# Side-chain changes in a minibinder against an Actinomycetes TIGR04338 family metallohydrolase

Target metallohydrolase, possibly a single domain: MTPRDTQRAKVYAAEEFVRTLFDRATERGNRVVDFFGTQLTLPPEGRFGSVAAVQRYVDEVLAHVGADRPLMVRARRGVTAAHYERLDDDATIAVPDGRSTWALRELVVLHEIAHHLSDAEPPHGPDFVATFCGLAEAVMGAEVAYVLRVVYAKEGVR

Starting minibinder, 91 residues: MEEKLKKFEKVKKKLTKFLKEEGYSDIKVYADIKPNKLSVYATAYKPDNTDAVRIVVKIIGKKPSLFLIFGNGKPEFSEEAIERLKKLLKE

A model of the two together, with the target as the first chain:
Amino acid sequence: MTPRDTQRAKVYAAEEFVRTLFDRATERGNRVVDFFGTQLTLPPEGRFGSVAAVQRYVDEVLAHVGADRPLMVRARRGVTAAHYERLDDDATIAVPDGRSTWALRELVVLHEIAHHLSDAEPPHGPDFVATFCGLAEAVMGAEVAYVLRVVYAKEGVR
Amino acid sequence: MEEKLKKFEKVKKKLTKFLKEEGYSDIKVYADIKPNKLSVYATAYKPDNTDAVRIVVKIIGKKPSLFLIFGNGKPEFSEEAIERLKKLLKE
Repeated sequence: MTPRDTQRAKVYAAEEFVRTLFDRATERGNRVVDFFGTQLTLPPEGRFGSVAAVQRYVDEVLAHVGADRPLMVRARRGVTAAHYERLDDDATIAVPDGRSTWALRELVVLHEIAHHLSDAEPPHGPDFVATFCGLAEAVMGAEVAYVLRVVYAKEGVR
Repeated sequence: MEEKLKKFEKVKKKLTKFLKEEGYSDIKVYADIKPNKLSVYATAYKPDNTDAVRIVVKIIGKKPSLFLIFGNGKPEFSEEAIERLKKLLKE
């Protein structure tokens, strides 16, 4: 019997809010956002122009955190959003078939890496949330992890 | 400790030099100091626009190495510029 994935919608809503903060920082050119009355400076988010660039990033992040199990990045036709999948012992991030305007973003890729690292059931439970926040801190810095934790808490994510 | 602060200052100078050469301003550099590792984070922006860069350098043992370099939207640095940064970090 598989546990219910009761937090899925809340996790995605929280992460959409976080991505909106990064989009505002980019739009303003000022890097400072108002985050519930607090002024925060956000680092620039990475964006990827190719499957090879995503694969290099994944490899570097896995090496950085000491993970041994490989994670392949593959473009697939008909995919509109990046997602993690596991078939037997093969772990893959499936990404849209890209072009020059391909805009896969760092926060999306880190979310899928966090699935790989936690390998949790349910997929968006507390283990995943803790893993993603820790990963964001290690790769993007303490301010990003702080934002994630606060927004998750406001959305009721545990 | 004192040794990690000295290493941070050396890397900070190198990253600042590189970013100025590449036309960036509003340069901020900070460190995450842990017992067994040092990470140096830099952000910088071009004047009057949203072009930004984020560089992360790791120091494990004696030598810094480039972990990540990102600009808004895509990698903005040429292979020559990246190799120049890597050389500078080794000095």

The site combines a target loop bearing P43, P44, G46 and F48 with helices bearing Y57, E60, H64, E106 and V139. Binder strands 2 and 3 meet target P44 through T43, A52 and R54, and R54 also forms a salt bridge with target E106. On strand 4, F67, L68 and F70 cover the target surface from H64 to F48, while the binder's loop residue D26 pairs with target R31.

All structures and binding effects here are computed predictions, not experimental measurements. Each round modifies the working design, the best so far, and is compared with it. Residues belong to the binder unless assigned to the target.

Round 1. Predicted binding with V56I and N72D worsens. V56 on strand 3 only grazes target V139, and loop residue N72 has no stable partner. The variant cannot be placed reliably on the target, so contacts do not explain the loss.

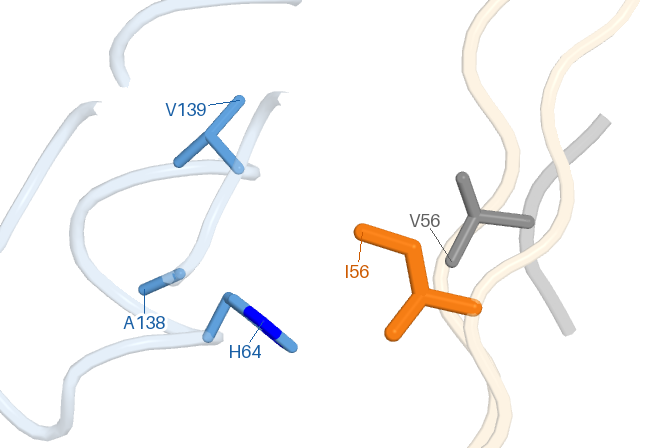
V56I beside target H64, A138 and V139, with the old side chain gray, the new one orange and target residues blue. The close-ups each come from a single predicted structure, whose polar contacts are dashed; the text counts only contacts that most of the models share.

Round 2. Applied to this binder, N49D and V53I are predicted to be detrimental. Loop residue N49 initially brushes target G29, and V53 on strand 3 brushes target P44. No dependable complex emerges to show whether the added charge or the added bulk is at fault.

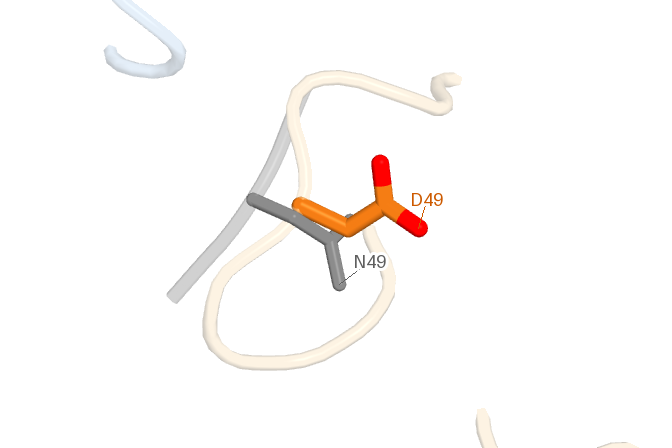
N49D, with the variant superimposed on the earlier pose and no target residue near enough to draw.

Round 3. Introduced together, Y45E and F67L leave predicted affinity about the same, and neither is kept. On strand 2, position 45 trades packing against target R31 for a salt bridge, while D26 loses its own bridge to that arginine. L67 retains target E60 and H64 and adds target V61 and V139. Gains and losses may cancel.

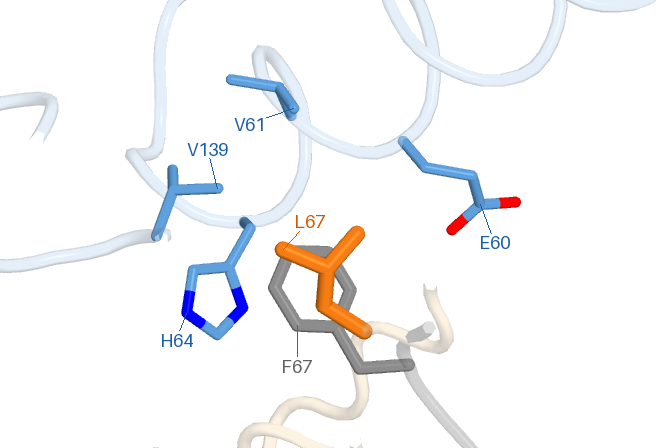
F67L among target E60, V61, H64 and V139.

Round 4. Modelled binding with F70P and G71A improves, and both enter the working design. Position 70 exchanges aromatic packing on target G46, F48 and Y57 for a backbone hydrogen bond with target R47. A71 rests on target P44, where glycine had no steady contact. Nearby, S65 gains a hydrogen bond to target H64, and I69 meets target Y57. Both changes restrict the backbone and may shape strand 4 to fit, but their contributions cannot be separated.

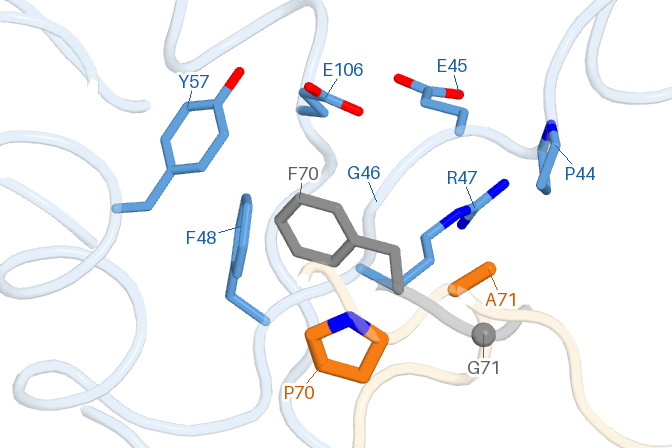
F70P and G71A beside target residues P44 to F48, Y57 and E106.

Round 5. T43I and F67K are predicted to be strongly detrimental. In the working design, T43 lies against target P44, and F67 sits among target Y57, E60, V61, H64 and V139. Burying a lysine charge in that largely nonpolar patch could be costly, although the variant's placement is too uncertain to confirm this.

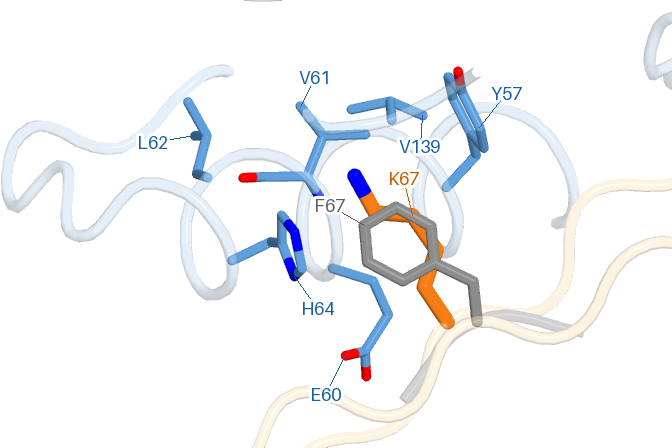
F67K superimposed on the earlier pose, near target Y57, E60, V61, H64 and V139.

Round 6. A52G and K63L give a computed affinity that is severely compromised. Without its methyl group, position 52 scarcely reaches target P44, and loop position 63 loses its contact with target A63. The salt bridge from D26 to target R31 and the hydrogen bonds from Y41 and S65 also disappear, suggesting a wider loosening.

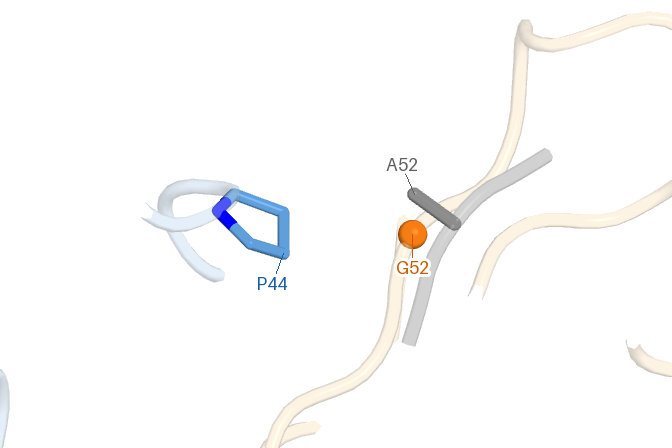
A52G beside target P44.

Round 7. Predicted binding with Y41L and F67L improves, and both are carried forward. On strand 2, position 41 gives up a hydrogen bond to the backbone of target A138 and lightly touches target residues A138 to G141. L67 keeps target Y57, E60 and V61, a smaller footprint than that of phenylalanine. The contacts do not readily explain the gain.

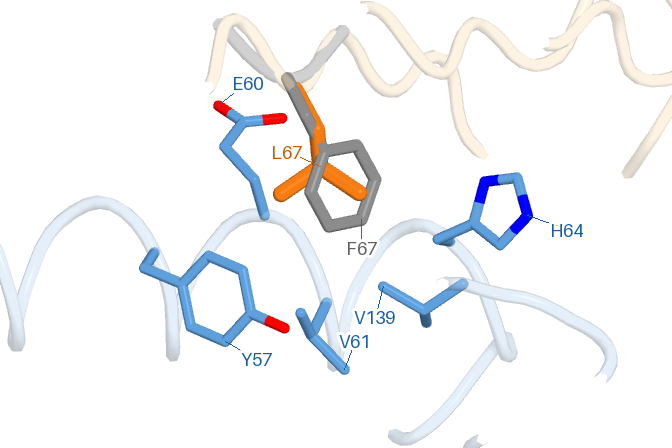
F67L among target Y57, E60, V61, H64 and V139.

Round 8. Applied to the working design, S65T and I69A are predicted to weaken binding. On strand 4, S65 packs against and hydrogen-bonds to target H64, whereas threonine only skims it. Alanine likewise loses most of isoleucine's contact with target Y57. Branching at 65, lost nonpolar surface at 69, or both may be responsible.

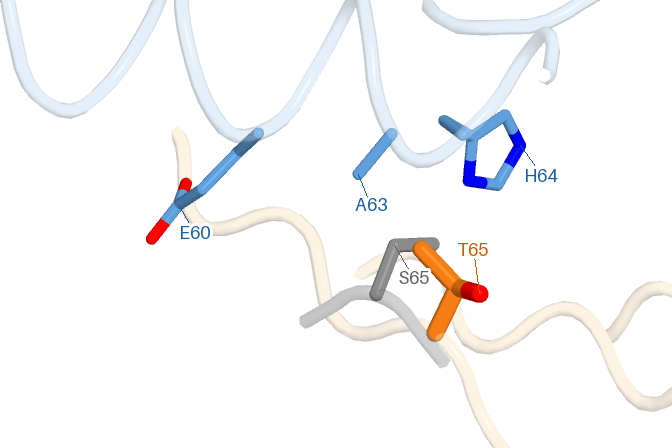
S65T beside target E60, A63 and H64.

Round 9. L41W and N49S give a predicted affinity that is improved, and both are retained. Tryptophan lies against target A138, V139, M140 and G141, which leucine only brushed. S49 gives up hydrogen bonds to target G29 and R31, but backbone bonds appear from L68 to target E60 and from N72 to target E45. The broad indole ring plausibly contributes, although it is not tested alone.

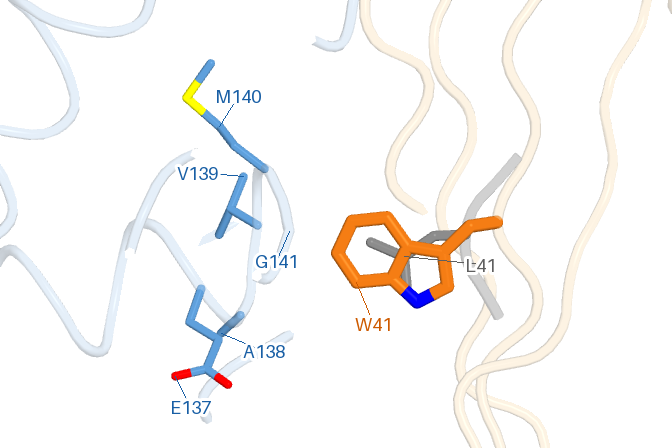
L41W beside target residues E137 to G141.

Round 10. Computed binding with T43I and A71N worsens sharply. I43 keeps target P44 and adds target P43, but N71 makes only glancing contact where alanine packed on target P44. The neighbouring N72 loses its backbone bond to target E45. A larger, polar side chain at 71 may fit poorly against this target loop, though T43I could share the blame.

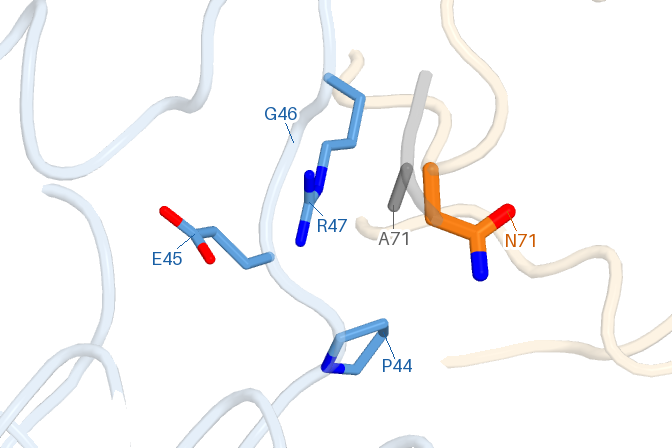
A71N beside target P44, E45, G46 and R47.

Round 11. W41Y and N72E are predicted to be detrimental to binding. Tyrosine hydrogen-bonds to the backbone of target E137 but packs only against target G141. E72 keeps the backbone bond to target E45 and adds a salt bridge with target R31 and a hydrogen bond to target T26. These polar gains apparently fail to offset the reduced packing and the loss of the bond from L68 to target E60.

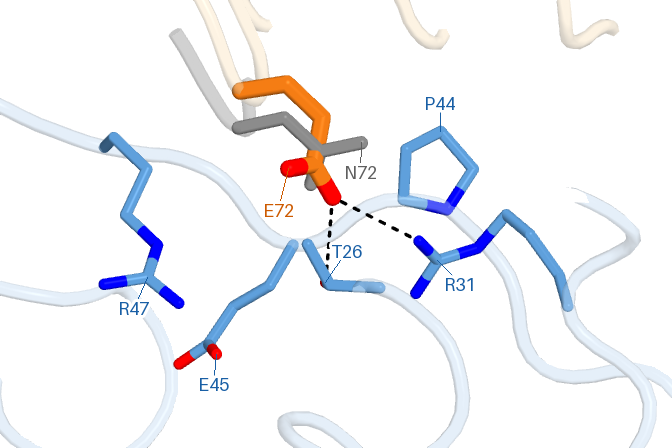
N72E among target T26, R31, P44, E45 and R47.

Round 12. Introduced into the binder, Y24F and L67F give a much lower predicted affinity. Loop position 24 has no lasting target contact in either form. F67 touches more of the target, adding its Y57 and V61, yet S65, L68 and P70 lose their hydrogen bonds across the interface. The ring may displace strand 4, although an effect of Y24F within the binder remains possible.

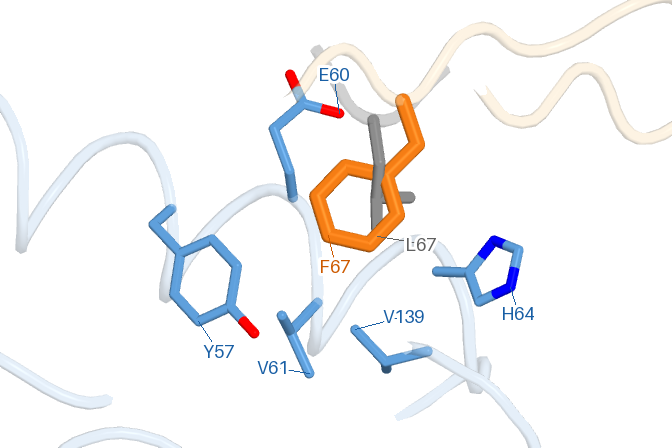
L67F among target Y57, E60, V61, H64 and V139.

Round 13. Modelled binding with P70V and K74E worsens greatly. Valine loses proline's backbone bond to target R47. Loop residue K74 lies along target R47 and F48 and hydrogen-bonds to the backbone of target W102, whereas glutamate engages target G49 instead. The backbone bonds of L68 and N72 also vanish, so this whole segment may sit less well.

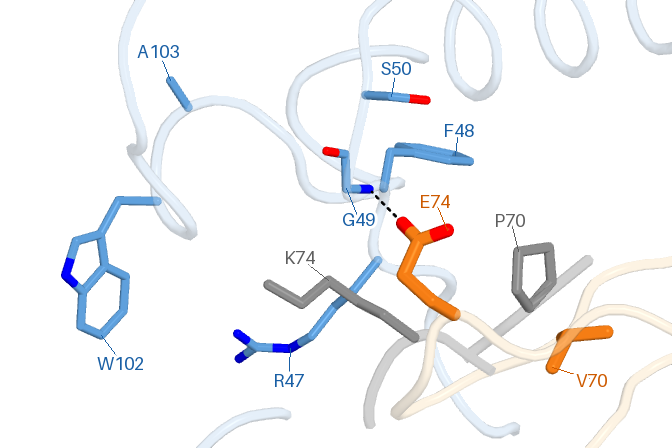
K74E and P70V near target R47, F48, G49 and W102.

Round 14. W41Y and I69V are predicted to be highly detrimental. Tyrosine replaces tryptophan's broad packing with a hydrogen bond to the backbone of target A138. V69 still meets target Y57, but L67 stops packing on target H64, as does K74 on target R47 and F48. The smaller side chains may leave a looser fit.

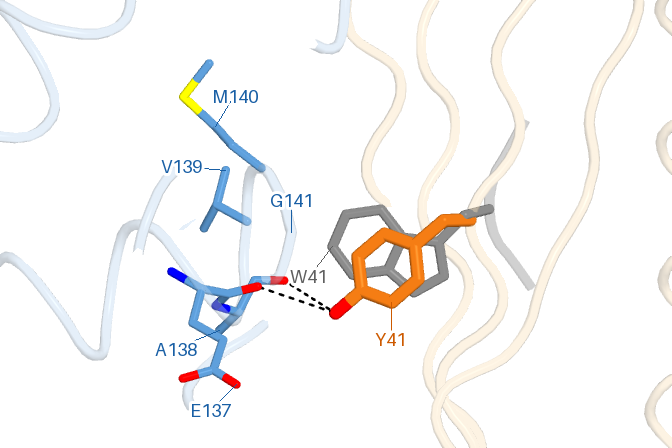
W41Y beside target residues E137 to G141.

Round 15. Y45P and L67F give an expected affinity that is greatly reduced. Beforehand, Y45 contacts target R31 and P44, and L67 contacts target E60, H64 and V139. The variant has no reliable binding arrangement. Proline lacks a backbone amide hydrogen and may disrupt strand 2, adding to any crowding from phenylalanine.

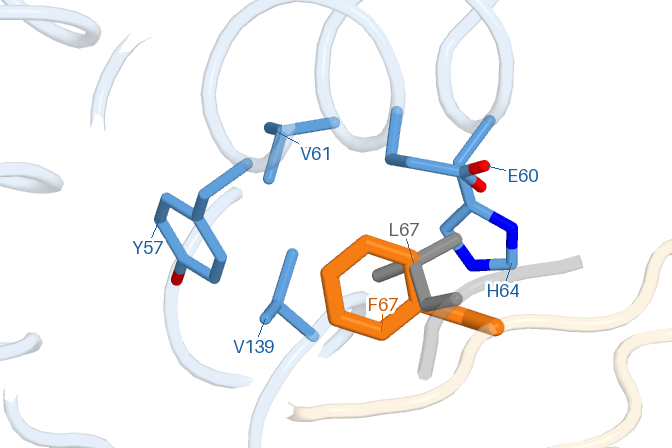
L67F near target Y57, E60, V61, H64 and V139.

Round 16. Predicted binding with W41Y and Y45E worsens steeply. Packing at position 41 shrinks to target G141, and the new glutamate only grazes target R31, without the salt bridge seen in round 3. L68 and N72 again lose their backbone bonds. Reduced aromatic surface on strand 2 is a plausible cause.

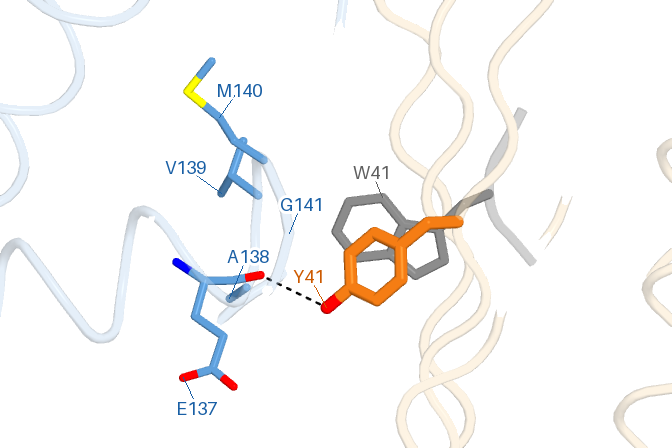
W41Y near target E137, A138, V139, M140 and G141.

The best design overall comes from round 9. It carries Y41W, N49S, F67L, F70P and G71A, and is predicted to bind far better than the starting design.

Final sequence: MEEKLKKFEKVKKKLTKFLKEEGYSDIKVYADIKPNKLSVWATAYKPDSTDAVRIVVKIIGKKPSLLLIPANGKPEFSEEAIERLKKLLKE

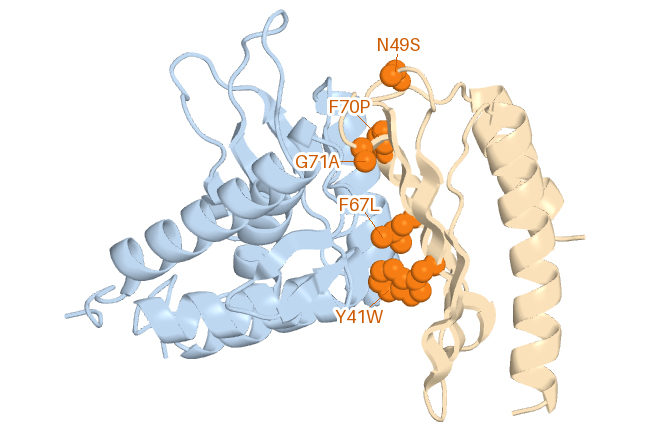
The final complex, with the target pale blue, the binder pale orange and side chains that differ from the start as orange spheres.

Because the changes come in pairs, preferences at single positions are inferences. On strands 2 and 3, the predictions favor a broad tryptophan at 41 over target A138 to G141, with T43, Y45 and A52 around target P44. The salt bridges from R54 to target E106 and from D26 to target R31 are present in both the starting and final designs, although neither binder residue is varied.

Along strand 4 and the following loop, the predictions favor side chains that pack while preserving hydrogen bonds to target E45, R47, E60 and H64. These are a small serine at 65, aliphatic leucine at 67 and isoleucine at 69, proline at 70, a compact alanine at 71 and a long lysine at 74. They argue against replacing W41 with tyrosine, placing lysine or phenylalanine at 67, putting proline at 45, trimming A52 or I69, and reversing the charge at 74. Added contacts tend not to improve predicted binding when the backbone hydrogen bonds of this segment are lost.